How can a small protein hold a surface that offers backbone hydrogen bonds, greasy side chains and polar groups side by side? It must satisfy the polar atoms it buries while fitting closely over the nonpolar ones. This is the problem posed by our target, a segment of an aldo/keto reductase from Lactobacillaceae, and we approach it with a 70-residue minibinder. All structures and binding effects here are model predictions, and experiments might show otherwise.

Target sequence: IEMLDTAYMYGLGQSETLIGQAIQGYDRAKIILATKAAQDPHQDLKPNNDPKFLTQAIDDALLRLKTDYLDIFYIHFPDDKTDKAEAVNAVANARKAGKVL

Starting binder: MKIIRFYDDDDNLVLEVVKREDGTFVVDAPPYPYTNPKSKTYRMQLINAEKDPSLRRMLRRLLAAYKELQ

Structure prediction before any mutation:
């Protein structure tokens, strides 16, 4: 089993895209993928923990990684505006949808 | 901690792979467009990584993927 750690901030998605290509043809069940997001490209990369933003960030990471699910997702940095329960709930909803384990 | 870095013909960092003590591979790449997609050669820098087969295998996978995406 191989564990790979990446983040949106690692090349603004380029690391995730690279990993997605590199893991094609391998047994996805033997790979542990962890990524992180919060930095908003539309707000000068300031952290954004709004539930709609985090939901989109997870979906975008799945697209770049070319996978249906992440093993682990981290909120890379807190913002000081979003209720932490709402941000955590966005990740919990992604888990219920099968997008994060 | 073991590190391998790859640089293109213009000495831009293309890929950095860190193998942490717990065996996790941390993969970093520069933001587009700060590399040379037409590079014909790559230079490698090793930090404590000369005799680590798993790191070299991971690097080969990632570099092959990088070339495919160019």
């Amino acid at each position: 089993i191989e564990m790979l750690d990446t983040a949106y901030m690692y090349g603004l998605g380029q690391s995730e895209t690279l990993i997605g290509q590199a893991i094609q043809g391998y047994d996805r069940a033997k790979i542990i993928l962890a990524t992180k997001a919060a930095q908003d490209p539309h707000q000068d990369l300031k952290p954004n923990n709004d539930p709609k933003f985090l939901t989109q960030a997870i979906d975008d990471a799945l697209l770049r990684l070319k996978t249906d699910y992440l093993d682990i997702f981290y909120i890379h940095f807190p913002d000081d505006k979003t209720d932490k329960a709402e941000a955590v709930n966005a990740v919990a909803n992604a888990r219920k949808a099968g997008k994060v384990l | 901690m073991k590190i391998i870095r790859f640089y293109d013909d213009d000495d831009n960092l293309v890929l950095e792979v860190v193998k942490r003590e717990d065996g996790t591979f941390v993969v970093d790449a520069p933001p587009y467009p700060y590399t040379n997609p037409k590079s014909k050669t790559y230079r490698m820098q090793l930090i404590n990584a000369e005799k680590d087969p798993s790191l070299r295998r991971m690097l080969r996978r990632l570099l092959a993927a990088y070339k495919e995406l160019q």

At the outset, the binder's third strand pairs with the backbone of target Met3 and Asp5, and the following loop meets target Gly11 and Leu12. The binder's helix lies against the target helix bearing Leu18, Ile19 and Ala22. Each design makes substitutions in the running best, initially this starting binder.

## Design 1: positions 24 and 62

We begin with Thr24Ser and Leu62Gln. Strand residue Thr24 rests on target Met3, and helix residue Leu62 on target Leu18 and Ile19. Predicted binding is greatly weakened relative to the running best.

Ser24 keeps its contact, but Gln62 only grazes target Leu18, Ile19 and Ala22. A polar amide probably suits this greasy patch poorly, though the substitutions are not tested separately.

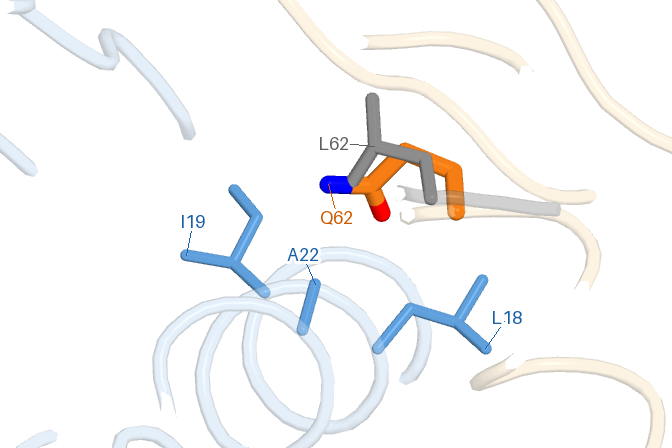
Leu62Gln beside target Leu18, Ile19 and Ala22, with the old side chain gray, the new one orange and the target's residues blue. Dashes in these pictures mark polar contacts in a single prediction; the text counts only contacts that most of the models share.

## Design 2: positions 33 and 61

Next come Pro33Lys, at a loop position without steady target contact, and Arg61Ile, in the helix, where arginine lies against target Tyr26 and hydrogen-bonds to it. Against the running best, the pair is predicted to make a better binder, and both substitutions carry forward.

Ile61 trades Tyr26 for nonpolar contact with target Ala22, while Lys33 stays off the interface. Either the new packing or a change within the loop could be responsible.

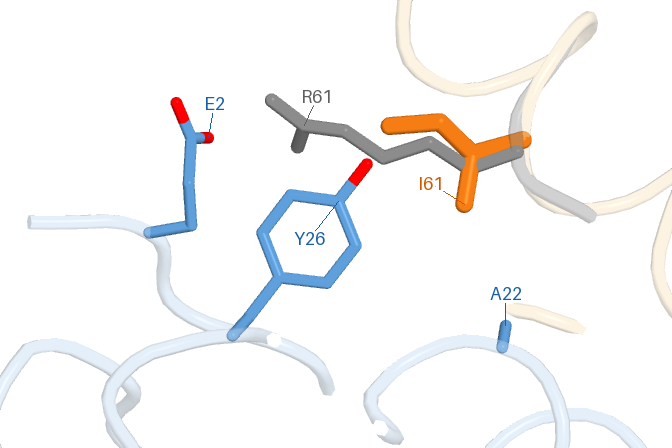
Arg61Ile with target Glu2, Ala22 and Tyr26.

## Design 3: positions 51 and 61

Lys51Gln alters a loop residue away from the interface, and Ile61Arg replaces the isoleucine touching target Ala22. This form is predicted to grip the target less tightly than the running best.

Arg61 hydrogen-bonds to target Tyr26 and the Ala22 backbone, Gln51 makes no lasting contact, and binder Ala29 loses touch with target Ser15. Added hydrogen bonds do not guarantee a gain, and the contacts leave the cause unclear.

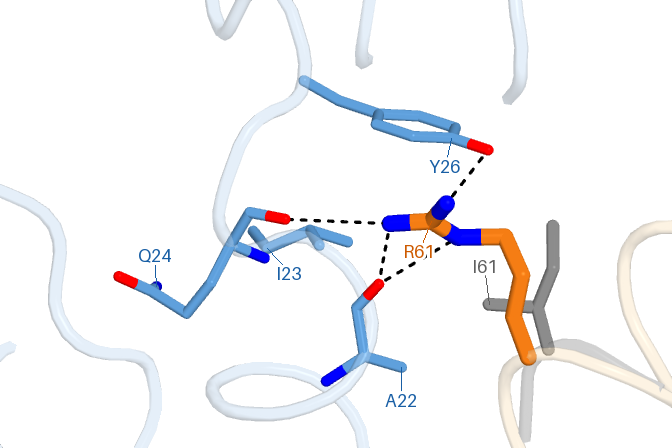
Ile61Arg with target Ala22, Ile23, Gln24 and Tyr26.

## Design 4: positions 20 and 68

Arg20Met replaces a second-strand residue that forms a salt bridge with target Asp5. Glu68Gln changes a helix residue hydrogen-bonded to target Gln21. Predicted binding is essentially unchanged, and the running best stays.

Met20 leaves the interface, while Gln68 keeps the hydrogen bond and also rests against Gln21. The salt bridge appears dispensable, perhaps because water competes for exposed charges, although Gln68 could be offsetting its loss.

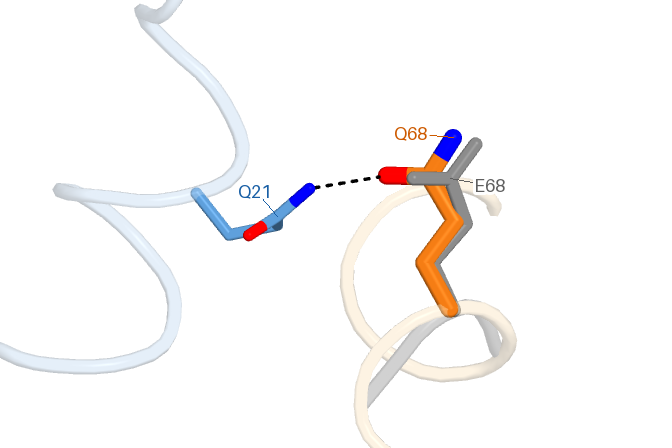
Glu68Gln with target Gln21.

## Design 5: positions 25, 30 and 57

This design combines Phe25Arg, Pro30Tyr and Arg57Lys. Phe25 pairs with the target strand and covers its Leu4, loop residue Pro30 brushes target Gly11 and Gln14, and helix residue Arg57 forms a salt bridge with target Glu2. Against the running best, we get a far poorer predicted binder.

No reliable bound arrangement emerges, so there are no new contacts to read. Placing a charge against Leu4 is one plausible cost.

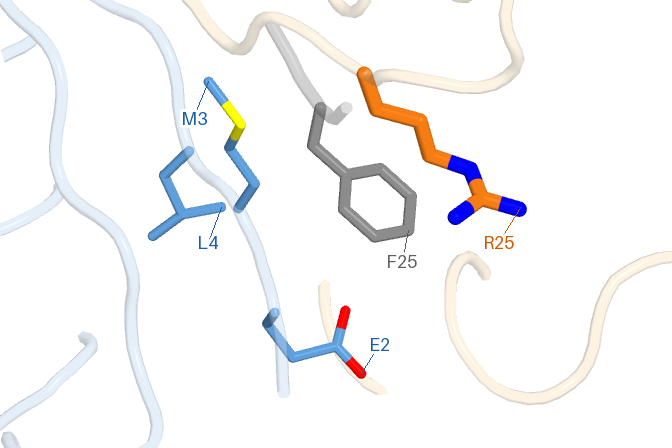
Phe25Arg, laid onto the earlier design's pose, with target Glu2, Met3 and Leu4.

## Design 6: positions 28, 61 and 69

Here we have Asp28Gly, Ile61Thr and Leu69Phe. Strand residue Asp28 lies against target Tyr10, Ile61 against target Ala22, and helix residue Leu69 against target Thr17, Leu18 and Gln21. The modelled grip is much looser than that of the running best.

Phe69 keeps the same partners and Thr61 gains a hydrogen bond to target Tyr26, but Gly28 hardly reaches Tyr10. Neighboring backbone hydrogen bonds also change partners, suggesting that flexible glycine may unsettle the strand's end.

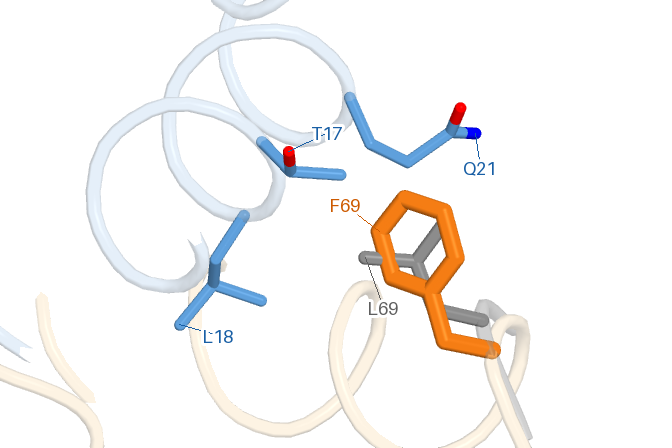
Leu69Phe with target Thr17, Leu18 and Gln21.

## Design 7: positions 15 and 62

Leu15Asp and Leu62Ile both concern target Leu18, which Leu15 skims from the second strand and Leu62 contacts from the helix. Predicted binding falls far below the running best.

The binder finds no dependable placement. Aspartate brings charge near a nonpolar patch, and isoleucine branches close to the backbone, which helices accommodate less readily. Either could contribute.

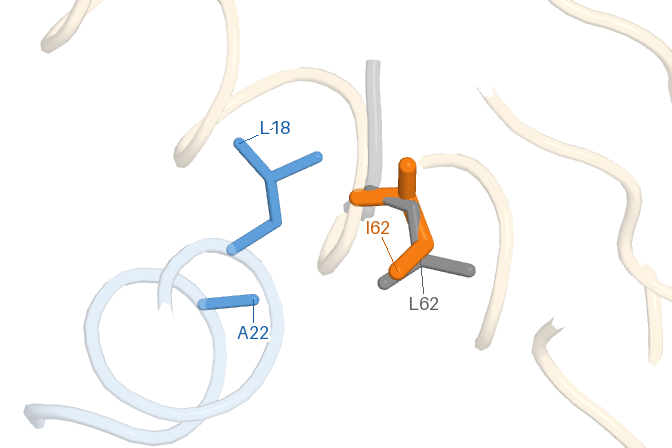
Leu62Ile with target Leu18 and Ala22.

## Design 8: positions 25, 32 and 65

Consider Phe25Trp, Tyr32Thr and Ala65Val. Phe25 covers target Leu4, loop residue Tyr32 leans on target Gln14, and helix residue Ala65 sits against target Gln21 and Ala22. Against the running best, these are predicted to leave a much poorer binder.

Trp25 keeps the strand pairing and adds a hydrogen bond to target Glu2, while Thr32 nearly loses Gln14. Val65 reaches target Leu18, but binder Leu69 parts from Gln21. Extra bulk may be wedging the helices apart.

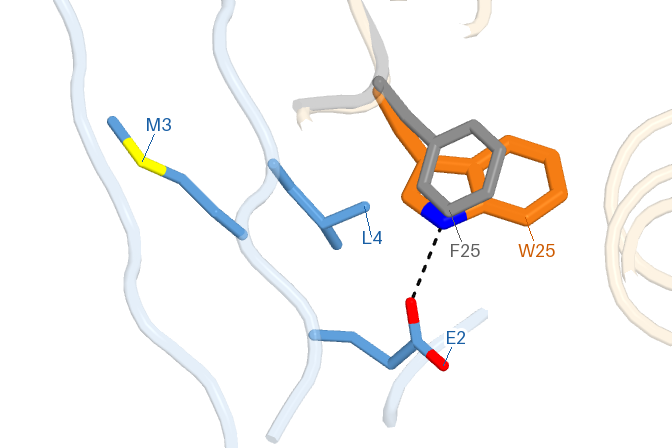
Phe25Trp with target Glu2, Met3 and Leu4.

## Design 9: positions 20 and 58

Arg20Gln changes the partner of target Asp5, and Met58Leu changes a helix residue touching target Leu4. This form is expected to hold the target less tightly than the running best.

Gln20 makes no steady contact, and Leu58 still meets Leu4. Since Design 4 tolerates losing the salt bridge, suspicion leans toward position 58, where flexible methionine may fit better than branched leucine.

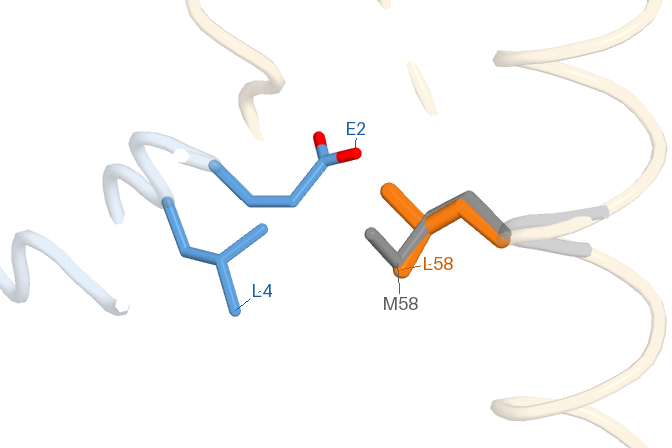
Met58Leu with target Glu2 and Leu4.

## Design 10: positions 29, 30 and 63

The substitutions are Ala29Pro, Pro30Ile and Leu63Phe. Loop residue Ala29 touches target Ser15 and shares a backbone hydrogen bond with target Gly11, which Pro30 grazes. Helix residue Leu63 has no steady target contact. Binding is predicted to weaken sharply relative to the running best.

Proline has no backbone NH to donate, and the Gly11 bond disappears. So does the bond between binder Val27 and target Asp5, suggesting that the disturbance spreads into the strand. Ile30 only brushes target Gln14, and Phe63 remains uninvolved.

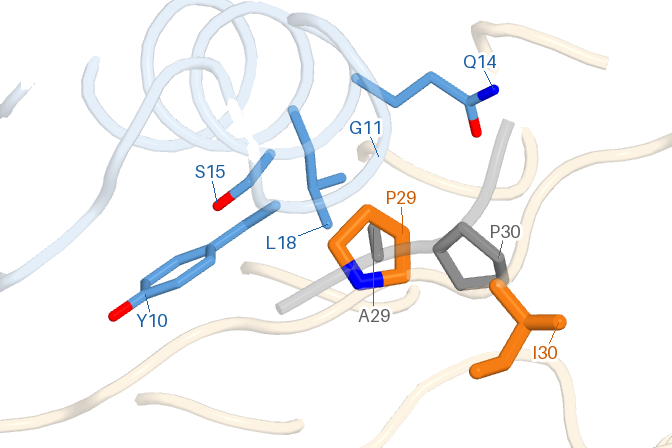
Ala29Pro and Pro30Ile with target Tyr10, Gly11, Gln14, Ser15 and Leu18.

## Design 11: positions 20, 57 and 62

Arg20Tyr, Arg57Phe and Leu62Phe introduce aromatic rings. The arginines pair with target Asp5 and Glu2 respectively, and Leu62 contacts target Leu18. Against the running best, the predicted result is a far poorer binder.

Both salt bridges vanish, with Tyr20 off the interface and Phe57 lying on target Tyr26. Phe62 meets target Leu4, Ile19 and Ala22 instead of Leu18, and binder Ile61 loses Ala22. The larger ring may displace the helix, though the lost charges could also matter.

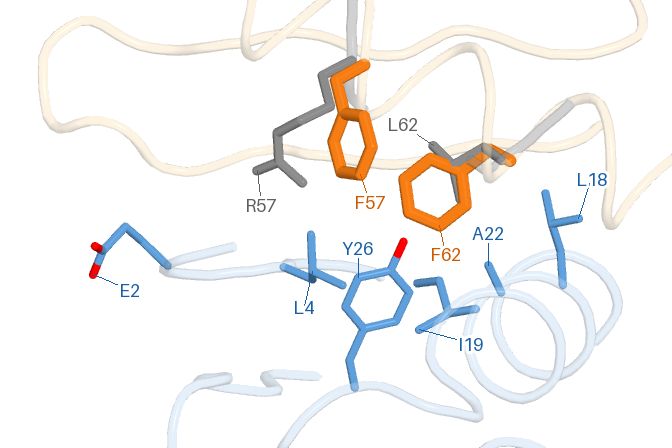
Leu62Phe and Arg57Phe with target Glu2, Leu4, Leu18, Ile19, Ala22 and Tyr26.

## Design 12: positions 29 and 68

Ala29Asp alters the residue beside target Gly11 and Ser15, and Glu68Pro replaces the hydrogen-bond partner of target Gln21. The predicted grip is far weaker than that of the running best.

The model gives no trustworthy placement. Aspartate may bury a charge in a close-fitting spot, and proline may disrupt the end of the helix.

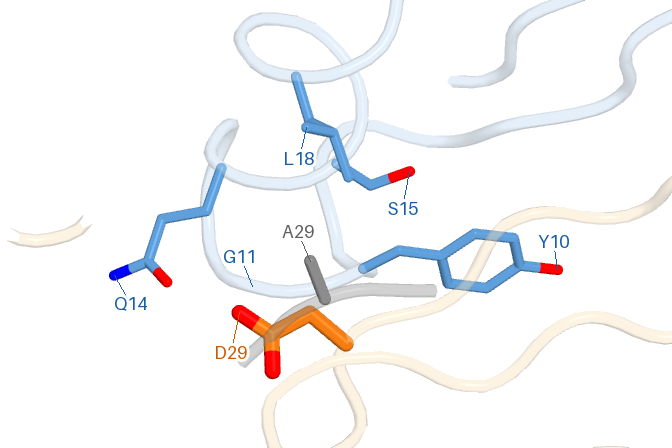
Ala29Asp with target Tyr10, Gly11, Gln14, Ser15 and Leu18.

## Design 13: positions 29 and 30

Ala29Val and Pro30His change the loop where Ala29 bonds to target Gly11 and Pro30 skims Gly11 and Gln14. Computed binding is weakened relative to the running best.

Val29 preserves the backbone bond and touches target Gln14, Ser15 and Leu18, while His30 makes only glancing contact with Gln14. Valine may crowd the site, or the loop may miss proline's rigidity.

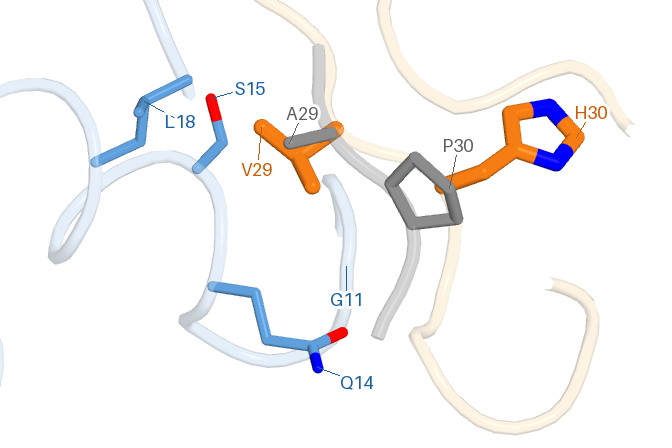
Ala29Val and Pro30His with target Gly11, Gln14, Ser15 and Leu18.

## Design 14: positions 24, 25 and 62

Now take Thr24Pro, Phe25His and Leu62Met, whose original residues contact target Met3, Leu4 and Leu18 respectively. Against the running best, they are predicted to leave a much poorer binder.

Pro24 also reaches target Asp5, while binder Arg20 loses its salt bridge there. His25 keeps the strand pairing and hydrogen-bonds to target Glu2, and Met62 spreads over target Leu18, Ile19 and Ala22. These contacts hardly explain so large a loss, but proline may strain the strand, and histidine is a more polar cover for Leu4.

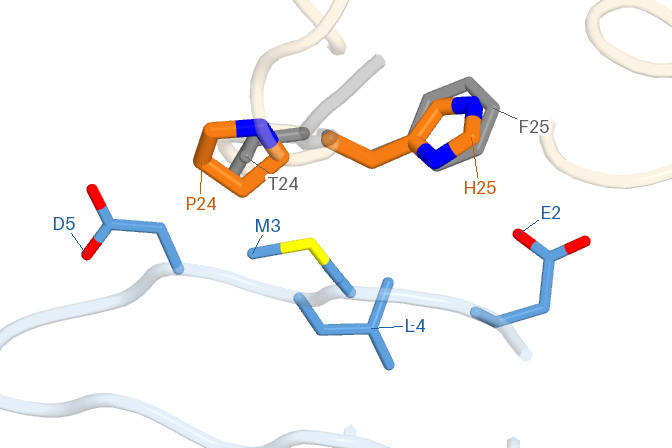
Phe25His and Thr24Pro with target Glu2, Met3, Leu4 and Asp5.

## Design 15: positions 25, 28 and 29

Phe25Leu, Asp28Glu and Ala29Leu change residues that touch target Leu4, Tyr10 and Ser15 respectively. This form is predicted to grip much less tightly than the running best.

Leu25 and Glu28 keep their predecessors' contacts. Leu29 lies against target Gln14 and Ser15 but loses the Gly11 backbone bond, and binder Pro31 also leaves Gly11. The bulkier side chain plausibly pushes the loop away.

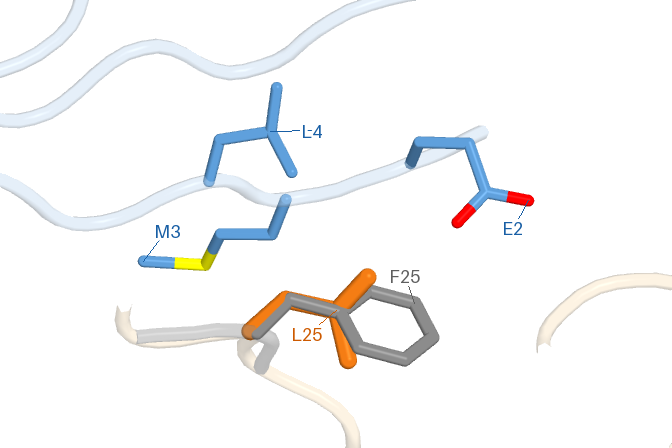
Phe25Leu with target Glu2, Met3 and Leu4.

## Design 16: positions 51, 59 and 61

Lys51Arg in the loop and Leu59Ala in the helix change residues without steady target contact, while Ile61Arg replaces the isoleucine on target Ala22. Predicted binding is improved relative to the running best, and all three substitutions are kept.

Arg61 hydrogen-bonds to the Ala22 backbone and lies against Ala22 and target Tyr26. Binder Met58 gains target Glu2, and binder Leu62 regains target Ile19. Because Ile61Arg also appears in the losing Design 3, context seems decisive. Arg51 and Ala59 stay off the interface but may help the helix settle.

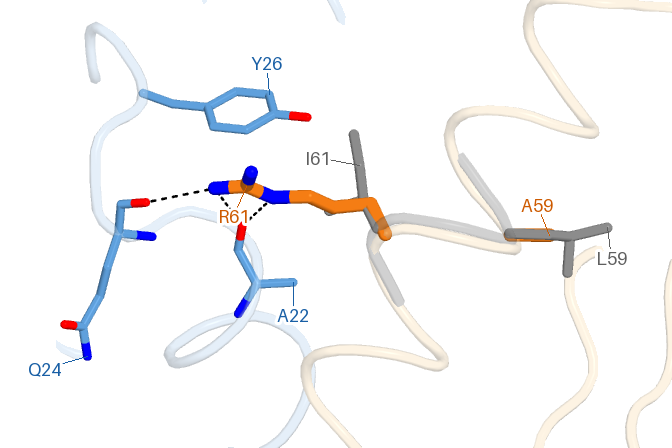
Ile61Arg and Leu59Ala with target Ala22, Gln24 and Tyr26.

## What the target asks of a binder

Design 16 is the overall best, with a confidently modelled interface and predicted binding far better than the start.

Final binder: MKIIRFYDDDDNLVLEVVKREDGTFVVDAPPYKYTNPKSKTYRMQLINAERDPSLRRMARRLLAAYKELQ

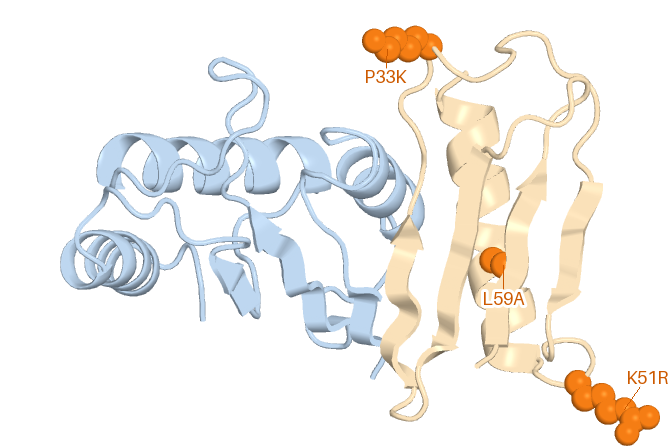
The whole final complex, with the target pale blue, the binder pale orange and side chains that differ from the start as orange spheres.

Its net substitutions are Pro33Lys, Lys51Arg and Leu59Ala. None touches the target steadily, so the gain is presumably indirect. Since substitutions always come in groups, individual preferences remain inferences.

The predictions favor backbone pairing from binder positions 25 and 27 to target Met3 and Asp5, followed by a small residue at 29 that lets the loop bond to target Gly11. They favor nonpolar cover from Phe25 and Met58 over target Leu4, and from Leu62 and Leu69 around target Leu18, with a compact Ala65 between the helices.

The rim appears more flexible. Position 61 accepts arginine or isoleucine depending on context, 68 can reach target Gln21 with glutamate or glutamine, and the Arg20 salt bridge seems optional. The predictions argue against polar groups over the greasy patch, extra bulk at 29, 62 or 65, and new prolines or glycines in and beside the pairing strand.